The target is a tetratricopeptide repeat protein from the spotted fever group.

Target sequence: MFNKQPESVANDFEKELAECDKTIKQNPSDADSYIGYGFRLRILGLRFPEKYELALEAYNKAIEFNPNDAKAYFYKGLALDALQEYEEAI

Starting nanobody (VHH), numbered sequentially along the chain: QVQLAESGGGLVQPGGSLRLSCSASGGFGLFSTTGWYRQAPGKQRELVASITGEIIPTTNYADSVKGRFTISRDNVEKRVYLEMNNLKPEDTAVYYCNAERLSDDYWGQGTQVTVSS

All structures here are predicted, and every effect on binding is computed from them rather than measured.

## Round 1: positions 32 and 53

With p.Ser32Met/p.Gly53Asp, predicted affinity declines from the parent, meaning the best design so far. Ser32 in CDR1 only grazes the target's Asp21 and Tyr37, and Gly53 in CDR2 only grazes its Glu14. The variant cannot be placed reliably on the target. An aspartate beside Glu14 could be repelled, but the two mutations cannot be judged separately.

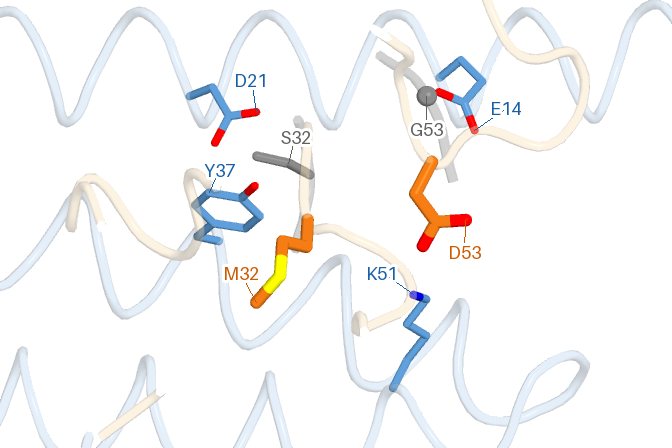
Close-up of p.Ser32Met/p.Gly53Asp laid onto the parent's pose, with old side chains gray, new ones orange, and target Glu14, Asp21, Tyr37 and Lys51 blue. Throughout, dashed lines are the polar contacts of just the one model drawn; only those that persist from model to model count as bonds in the text.

## Round 2: position 53

For p.Gly53Ser, computed affinity is compromised, and the binding mode is again uncertain. Serine is small and uncharged, so repulsion from the target's Glu14 is an unlikely cause. CDR2 may instead need a backbone shape, or a tight fit, that suits glycine.

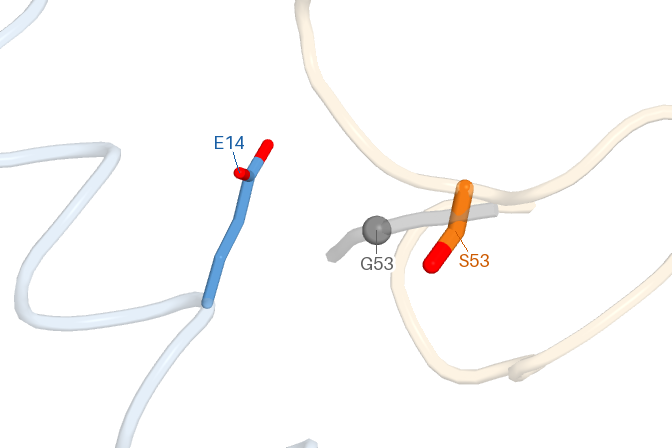
Close-up of p.Gly53Ser with target Glu14.

## Round 3: position 104

The p.Asp104Leu variant is predicted to bind more weakly than the parent. Asp104 in CDR3 forms a salt bridge with the target's Lys61, which leucine cannot do. No dependable pose emerges, and losing that charge pair is a plausible reason.

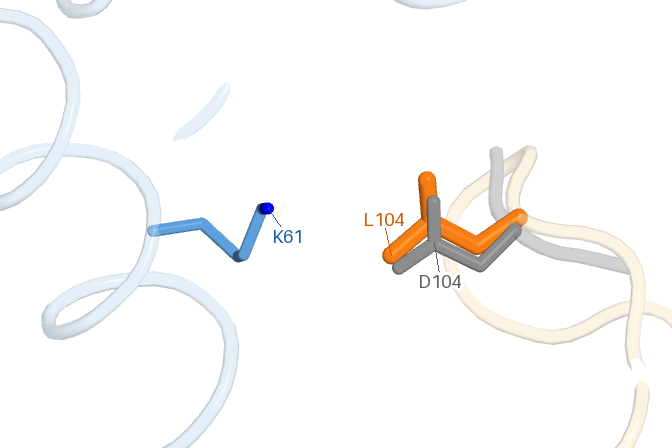
Close-up of p.Asp104Leu with target Lys61.

## Round 4: positions 30 and 102

Upon p.Leu30Phe/p.Leu102Gly, the complex is expected to form less readily. Leu30 in CDR1 merely brushes the target's Glu50, Glu53 and Leu54, whereas Leu102 in CDR3 nestles among its Tyr37, Leu54, Glu57, Ala58 and Lys61. The variant's placement is unresolved. I suspect the gap left by glycine, although Phe30 may contribute.

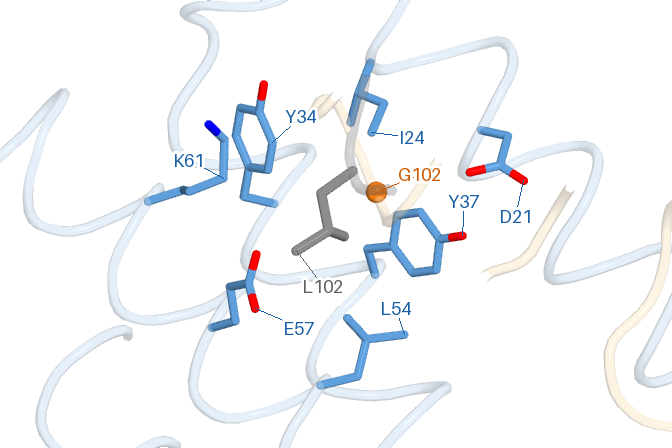
Close-up of p.Leu102Gly laid onto the parent's pose, with target residues including Tyr37, Leu54, Glu57 and Lys61.

## Round 5: position 30

With p.Leu30Asn, the binder outperforms the parent in the predictions. Where leucine made only glancing contact, Asn30 hydrogen-bonds to the target's Lys51 and the backbone of its Glu50, and rests against its Leu54. An amide can both donate and accept hydrogen bonds, which seems to suit this charged patch. The binder's Arg101 loses contact with target Leu54, but on balance the variant gains and becomes the parent.

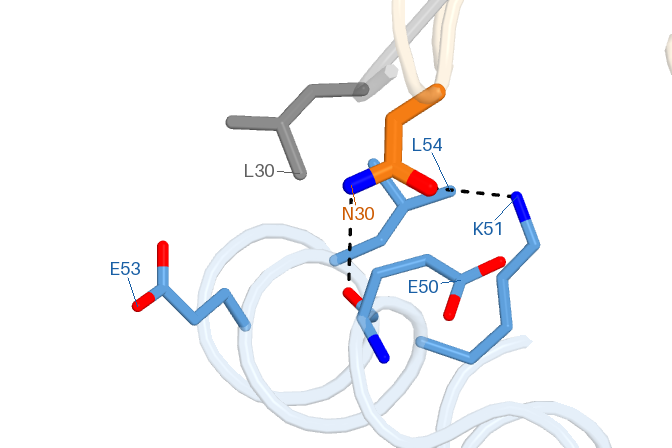
Close-up of p.Leu30Asn with target Glu50, Lys51, Glu53 and Leu54.

## Round 6: position 101

For modelled binding, p.Arg101Asn is strongly detrimental. Arg101 in CDR3 makes a salt bridge with the target's Glu57, and the variant has no trustworthy pose. Asparagine lacks both the charge and the reach of arginine, and either could matter.

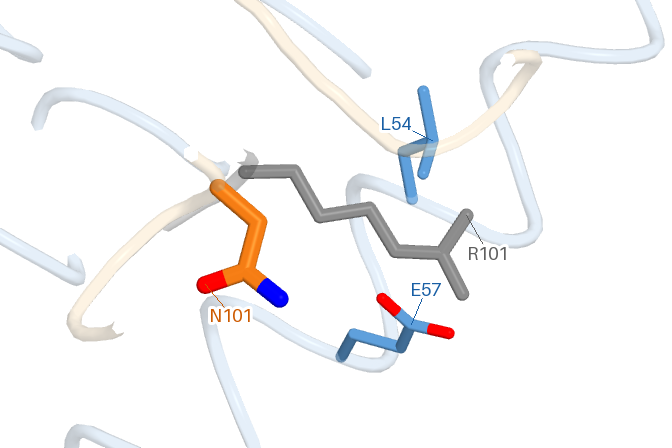
Close-up of p.Arg101Asn with target Leu54 and Glu57.

## Round 7: positions 53 and 100

With p.Gly53Ile/p.Glu100Ile, predicted affinity falls far below the parent's. A branched side chain replaces the glycine near the target's Glu14, while CDR3 gives up the glutamate that pairs with its Lys25. The complex cannot be modelled with confidence, and either mutation could be responsible.

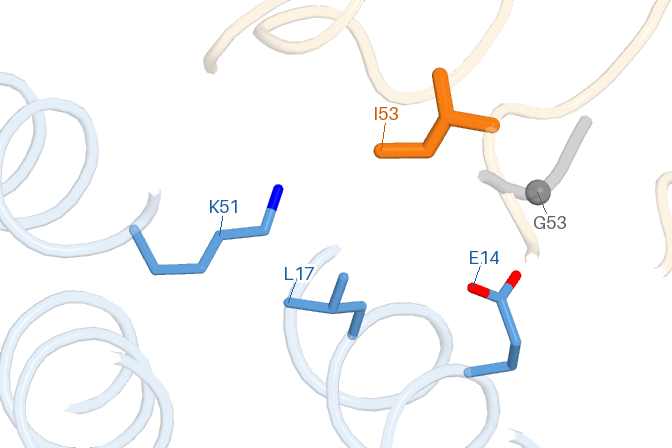
Close-up of p.Gly53Ile laid onto the parent's pose, with target Glu14, Leu17 and Lys51.

## Round 8: position 103

For p.Ser103Ala, computed affinity is improved. Ser103 in CDR3 lies against the target's Ile24 and hydrogen-bonds to its Tyr34. Alanine keeps only the Ile24 contact, while over in CDR2, Glu54 picks up packing against target Lys51. A hydrogen bond is not automatically worth having, since a hydroxyl must shed water to make it, and a plain methyl may suit Ile24 better. Ala103 joins Asn30 in the parent.

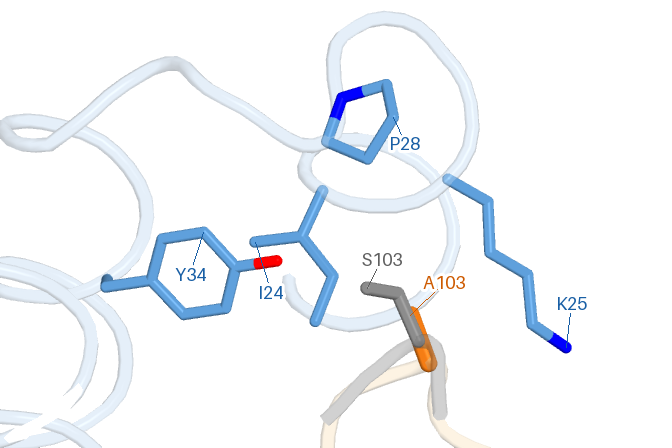
Close-up of p.Ser103Ala with target Ile24, Lys25, Pro28 and Tyr34.

## Round 9: position 53

On this updated parent, the p.Gly53Ser variant is predicted to bind more weakly. Ser53 makes no lasting contact with the target. Its neighbor Glu54 loses its backbone hydrogen bond to target Glu14, along with its packing and salt bridge with target Lys51. The binder's Leu102 gains contact with target Ile24, apparently too little to compensate. This supports the idea that Gly53 matters by positioning the residue next door.

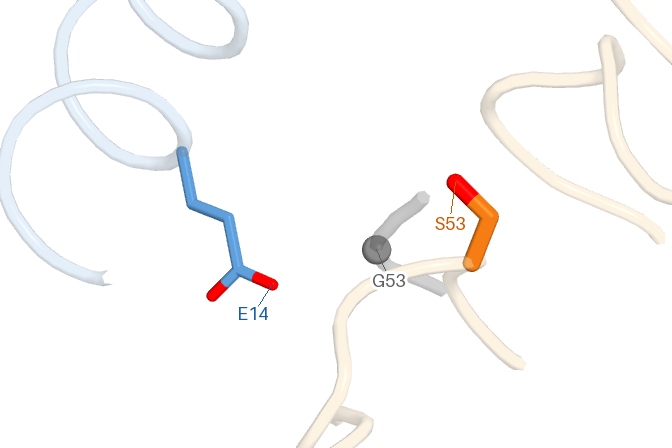
Close-up of p.Gly53Ser with target Glu14.

## Round 10: positions 29 and 55

Upon p.Gly29Ser/p.Ile55Asp, the modelled complex forms less readily. Position 29 in CDR1 keeps its backbone hydrogen bond to the target's Lys51. In CDR2, Ile55 sits against target Phe13, Glu14, Leu44 and Phe48, a largely hydrophobic patch. Asp55 retains the backbone bond to Glu14 but loses the packing and brings like charges together.

The flanking binder residues also slip, Glu54 losing its packing with target Lys51 and Ile56 with target Ala10 and Asn11. Asp55 is the likelier cause, though it is not tested alone.

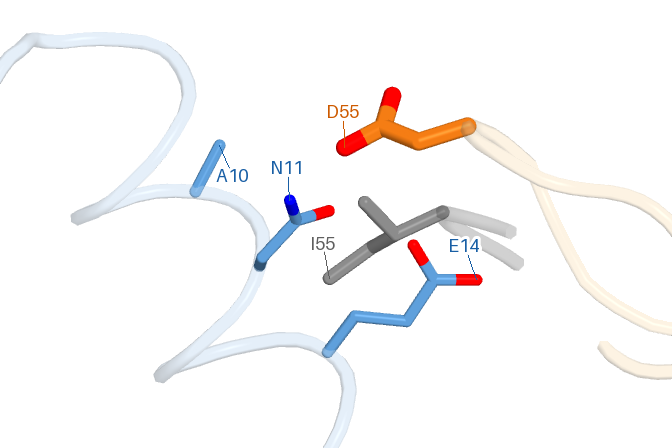
Close-up of p.Ile55Asp with target Ala10, Asn11 and Glu14, the old binder laid onto the new pose.

## Round 11: positions 29 and 54

With p.Gly29Asn/p.Glu54Pro, the binder is predicted to underperform the parent. Asn29 preserves the backbone bond to the target's Lys51. Pro54, however, only skims target Glu14 and Lys51, giving up the glutamate's backbone hydrogen bond, packing and salt bridge. The binder's Ile56 loses its own backbone bond to Glu14.

Proline has no backbone NH and restricts loop shape, so it probably does the harm. New contacts elsewhere, a hydrogen bond from Ser32 to target Asp21 and Leu102 against target Ile24, do not offset the losses.

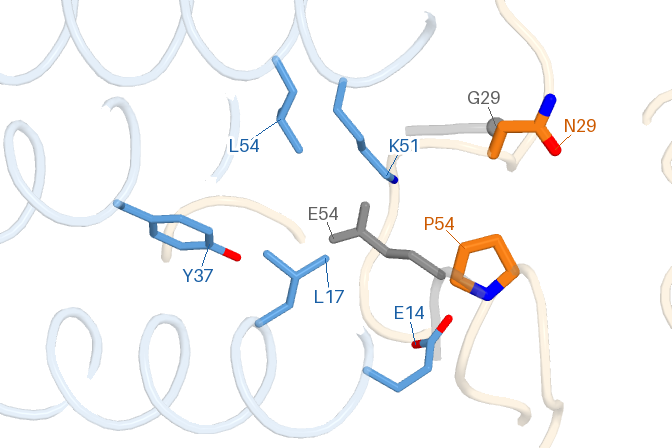
Close-up of p.Gly29Asn/p.Glu54Pro with target Glu14, Leu17, Tyr37, Lys51 and Leu54.

## Round 12: positions 101 and 104

For predicted binding, p.Arg101Asn/p.Asp104Glu is highly detrimental. These positions supply the parent's salt bridges to the target's Glu57 and Lys61, respectively, and the variant finds no convincing pose. Since p.Arg101Asn already costs heavily by itself, this says little about glutamate at 104, beyond that it provides no rescue.

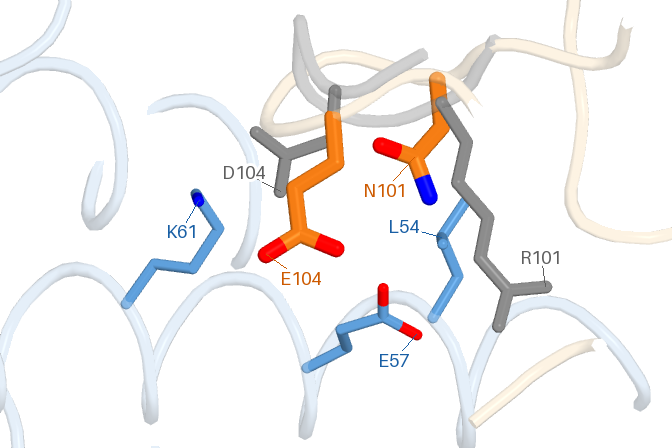
Close-up of p.Arg101Asn/p.Asp104Glu laid onto the parent's pose, with target Leu54, Glu57 and Lys61.

## Round 13: position 30

With p.Asn30Ser, computed affinity declines steeply. Asn30 hydrogen-bonds to the target's Lys51 and Glu50 backbone and leans on its Glu50 and Leu54, whereas the serine variant cannot be positioned with any certainty. Polarity alone seems insufficient: a short hydroxyl probably cannot span the partners that the amide reaches.

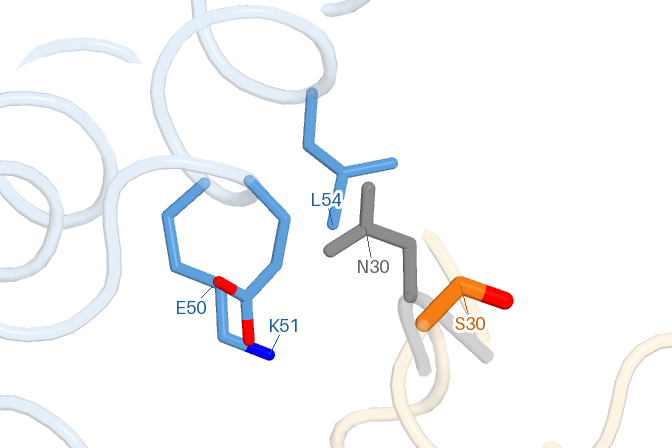
Close-up of p.Asn30Ser with target Glu50, Lys51 and Leu54.

## Round 14: positions 53 and 102

For p.Gly53Asn/p.Leu102Ile, predicted affinity is severely compromised, and the binding mode is unclear. The glycine near the target's Glu14 is again replaced. Isoleucine matches leucine in size but branches closer to the backbone, so it may sit poorly between target Tyr37, Leu54 and Ala58. With Gly53 already sensitive, the loss cannot be pinned on Ile102.

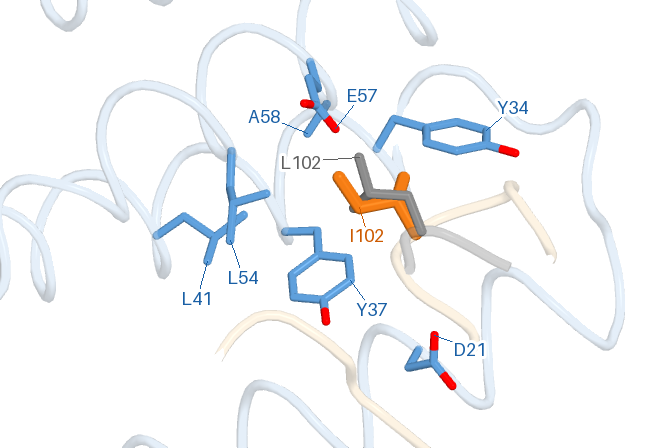
Close-up of p.Leu102Ile with target residues including Tyr37, Leu54, Glu57 and Ala58.

## Round 15: position 106

The p.Tyr106Leu variant is expected to bind far more weakly than the parent, and it has no reliable pose. Tyr106 in CDR3 makes only marginal contact with the target's Glu57, so the contacts do not explain the drop. Perhaps the ring supports the loop's shape.

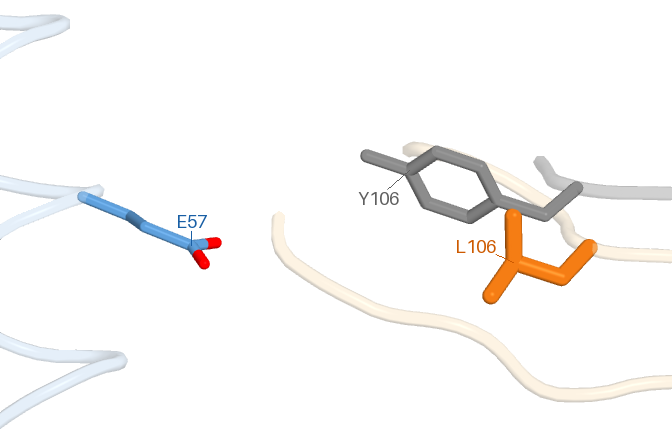
Close-up of p.Tyr106Leu with target Glu57.

## Round 16: position 102

Upon p.Leu102Phe, the complex is predicted to form much less readily. The ring keeps leucine's contacts with the target's Tyr37, Leu54, Glu57 and Ala58, adds Tyr34 and Leu41, and loses Lys61. Meanwhile, the binder's Ala103 comes away from target Ile24, and its Glu54 stops packing against target Lys51. Phenylalanine seems too bulky for this pocket, making new contacts at the expense of the surrounding fit.

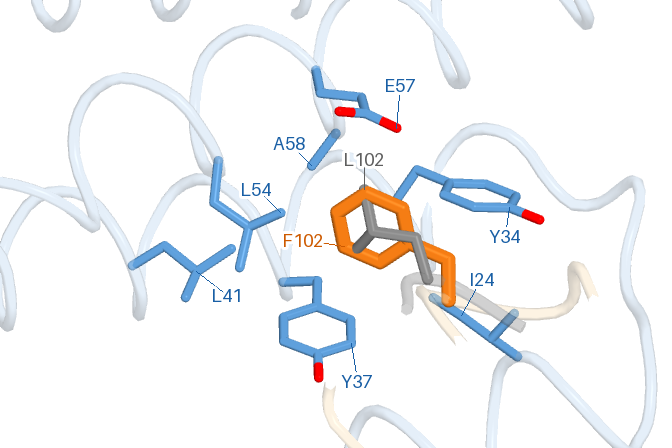
Close-up of p.Leu102Phe with target Ile24, Tyr34, Tyr37, Leu41, Leu54, Glu57 and Ala58.

## Round 17: position 101

With p.Arg101Tyr, the binder badly underperforms the parent in the predictions, and its placement is uncertain. Tyrosine is large and can hydrogen-bond, but it cannot form arginine's salt bridge with the target's Glu57. As asparagine fares poorly too, positive charge looks like the missing ingredient.

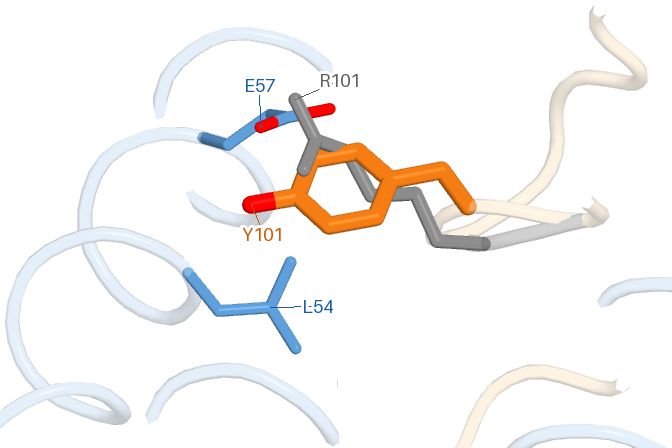
Close-up of p.Arg101Tyr laid onto the parent's pose, with target Leu54 and Glu57.

## Round 18: positions 32 and 54

For modelled binding, p.Ser32Tyr/p.Glu54Tyr is strongly beneficial. Where Ser32 hardly reaches the target's Asp21, Tyr32 lies against both Ala18 and Asp21. Tyr54 gives up the salt bridge to target Lys51 but keeps the backbone hydrogen bond to target Glu14, and its ring settles among the target's Leu17, Tyr37, Leu41, Lys51 and Leu54.

The binder's Ile55 trades target Phe48 for Leu17, and its Asp104 now sits near the like-charged target Glu57. Covering more nonpolar surface probably outweighs these costs, although neither tyrosine is tested alone. Both are carried forward.

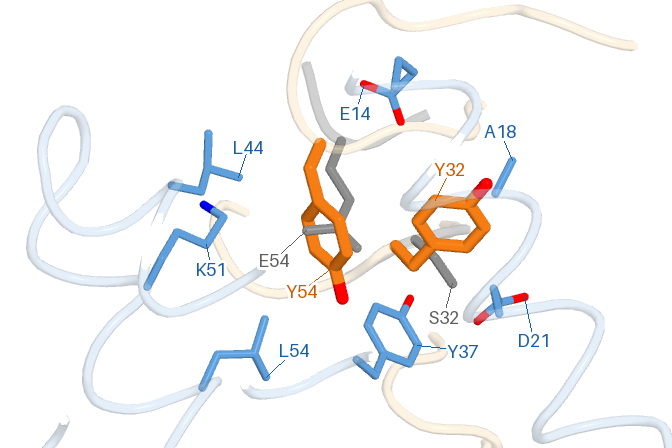
Close-up of p.Ser32Tyr/p.Glu54Tyr with target Glu14, Ala18, Asp21, Tyr37, Leu44, Lys51 and Leu54.

## The best design and what the predictions favor

The best design carries p.Leu30Asn/p.Ser32Tyr/p.Glu54Tyr/p.Ser103Ala. It is predicted to bind far better than the starting nanobody, with a confidently modelled interface.

Final sequence: QVQLAESGGGLVQPGGSLRLSCSASGGFGNFYTTGWYRQAPGKQRELVASITGYIIPTTNYADSVKGRFTISRDNVEKRVYLEMNNLKPEDTAVYYCNAERLADDYWGQGTQVTVSS

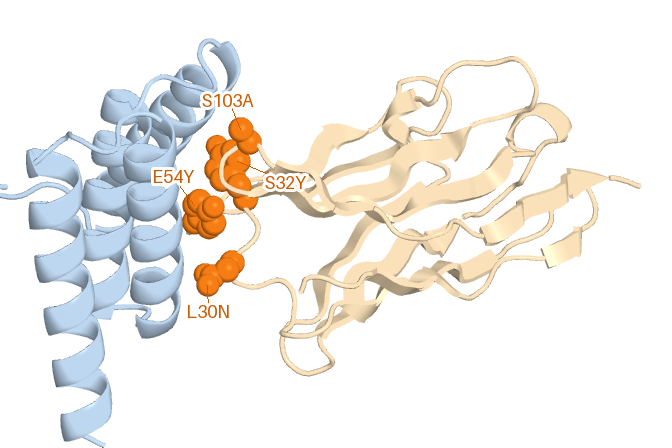
The whole final complex, with the target pale blue, the binder pale orange, and side chains that differ from the start as orange spheres.

On this helical surface, the predictions favor well-fitted nonpolar packing bordered by specific polar contacts. In CDR1, that means an amide at 30 to link the target's Glu50 backbone and Lys51. Tyrosines at 32 and 54 are favored as a pair, the first over target Ala18 and Asp21, the second in the hydrophobic patch around target Leu17, Tyr37, Leu41 and Leu54.

In CDR2, keep glycine at 53 and hydrophobic side chains at 55 and 56, facing the target's Ala10, Phe13, Leu17 and Leu44. Preserve the backbone hydrogen bonds from positions 54 to 56 to target Glu14, and from 29 to target Lys51.

In CDR3, the models prefer leucine at 102, between target Tyr37, Leu54 and Ala58, and alanine at 103 against target Ile24. Around these, keep Arg101 opposite target Glu57, Asp104 opposite target Lys61, and Tyr106 despite its sparse contact. Glu100 pairs with target Lys25, though it lies near target Asp21 and is never changed alone.

The predictions argue against serine at 30 or 53, phenylalanine at 102, leucine at 106, and removing the charge at 101 or 104. Proline at 54 and an acid at 55 also look worth avoiding, though that evidence comes only from double mutants.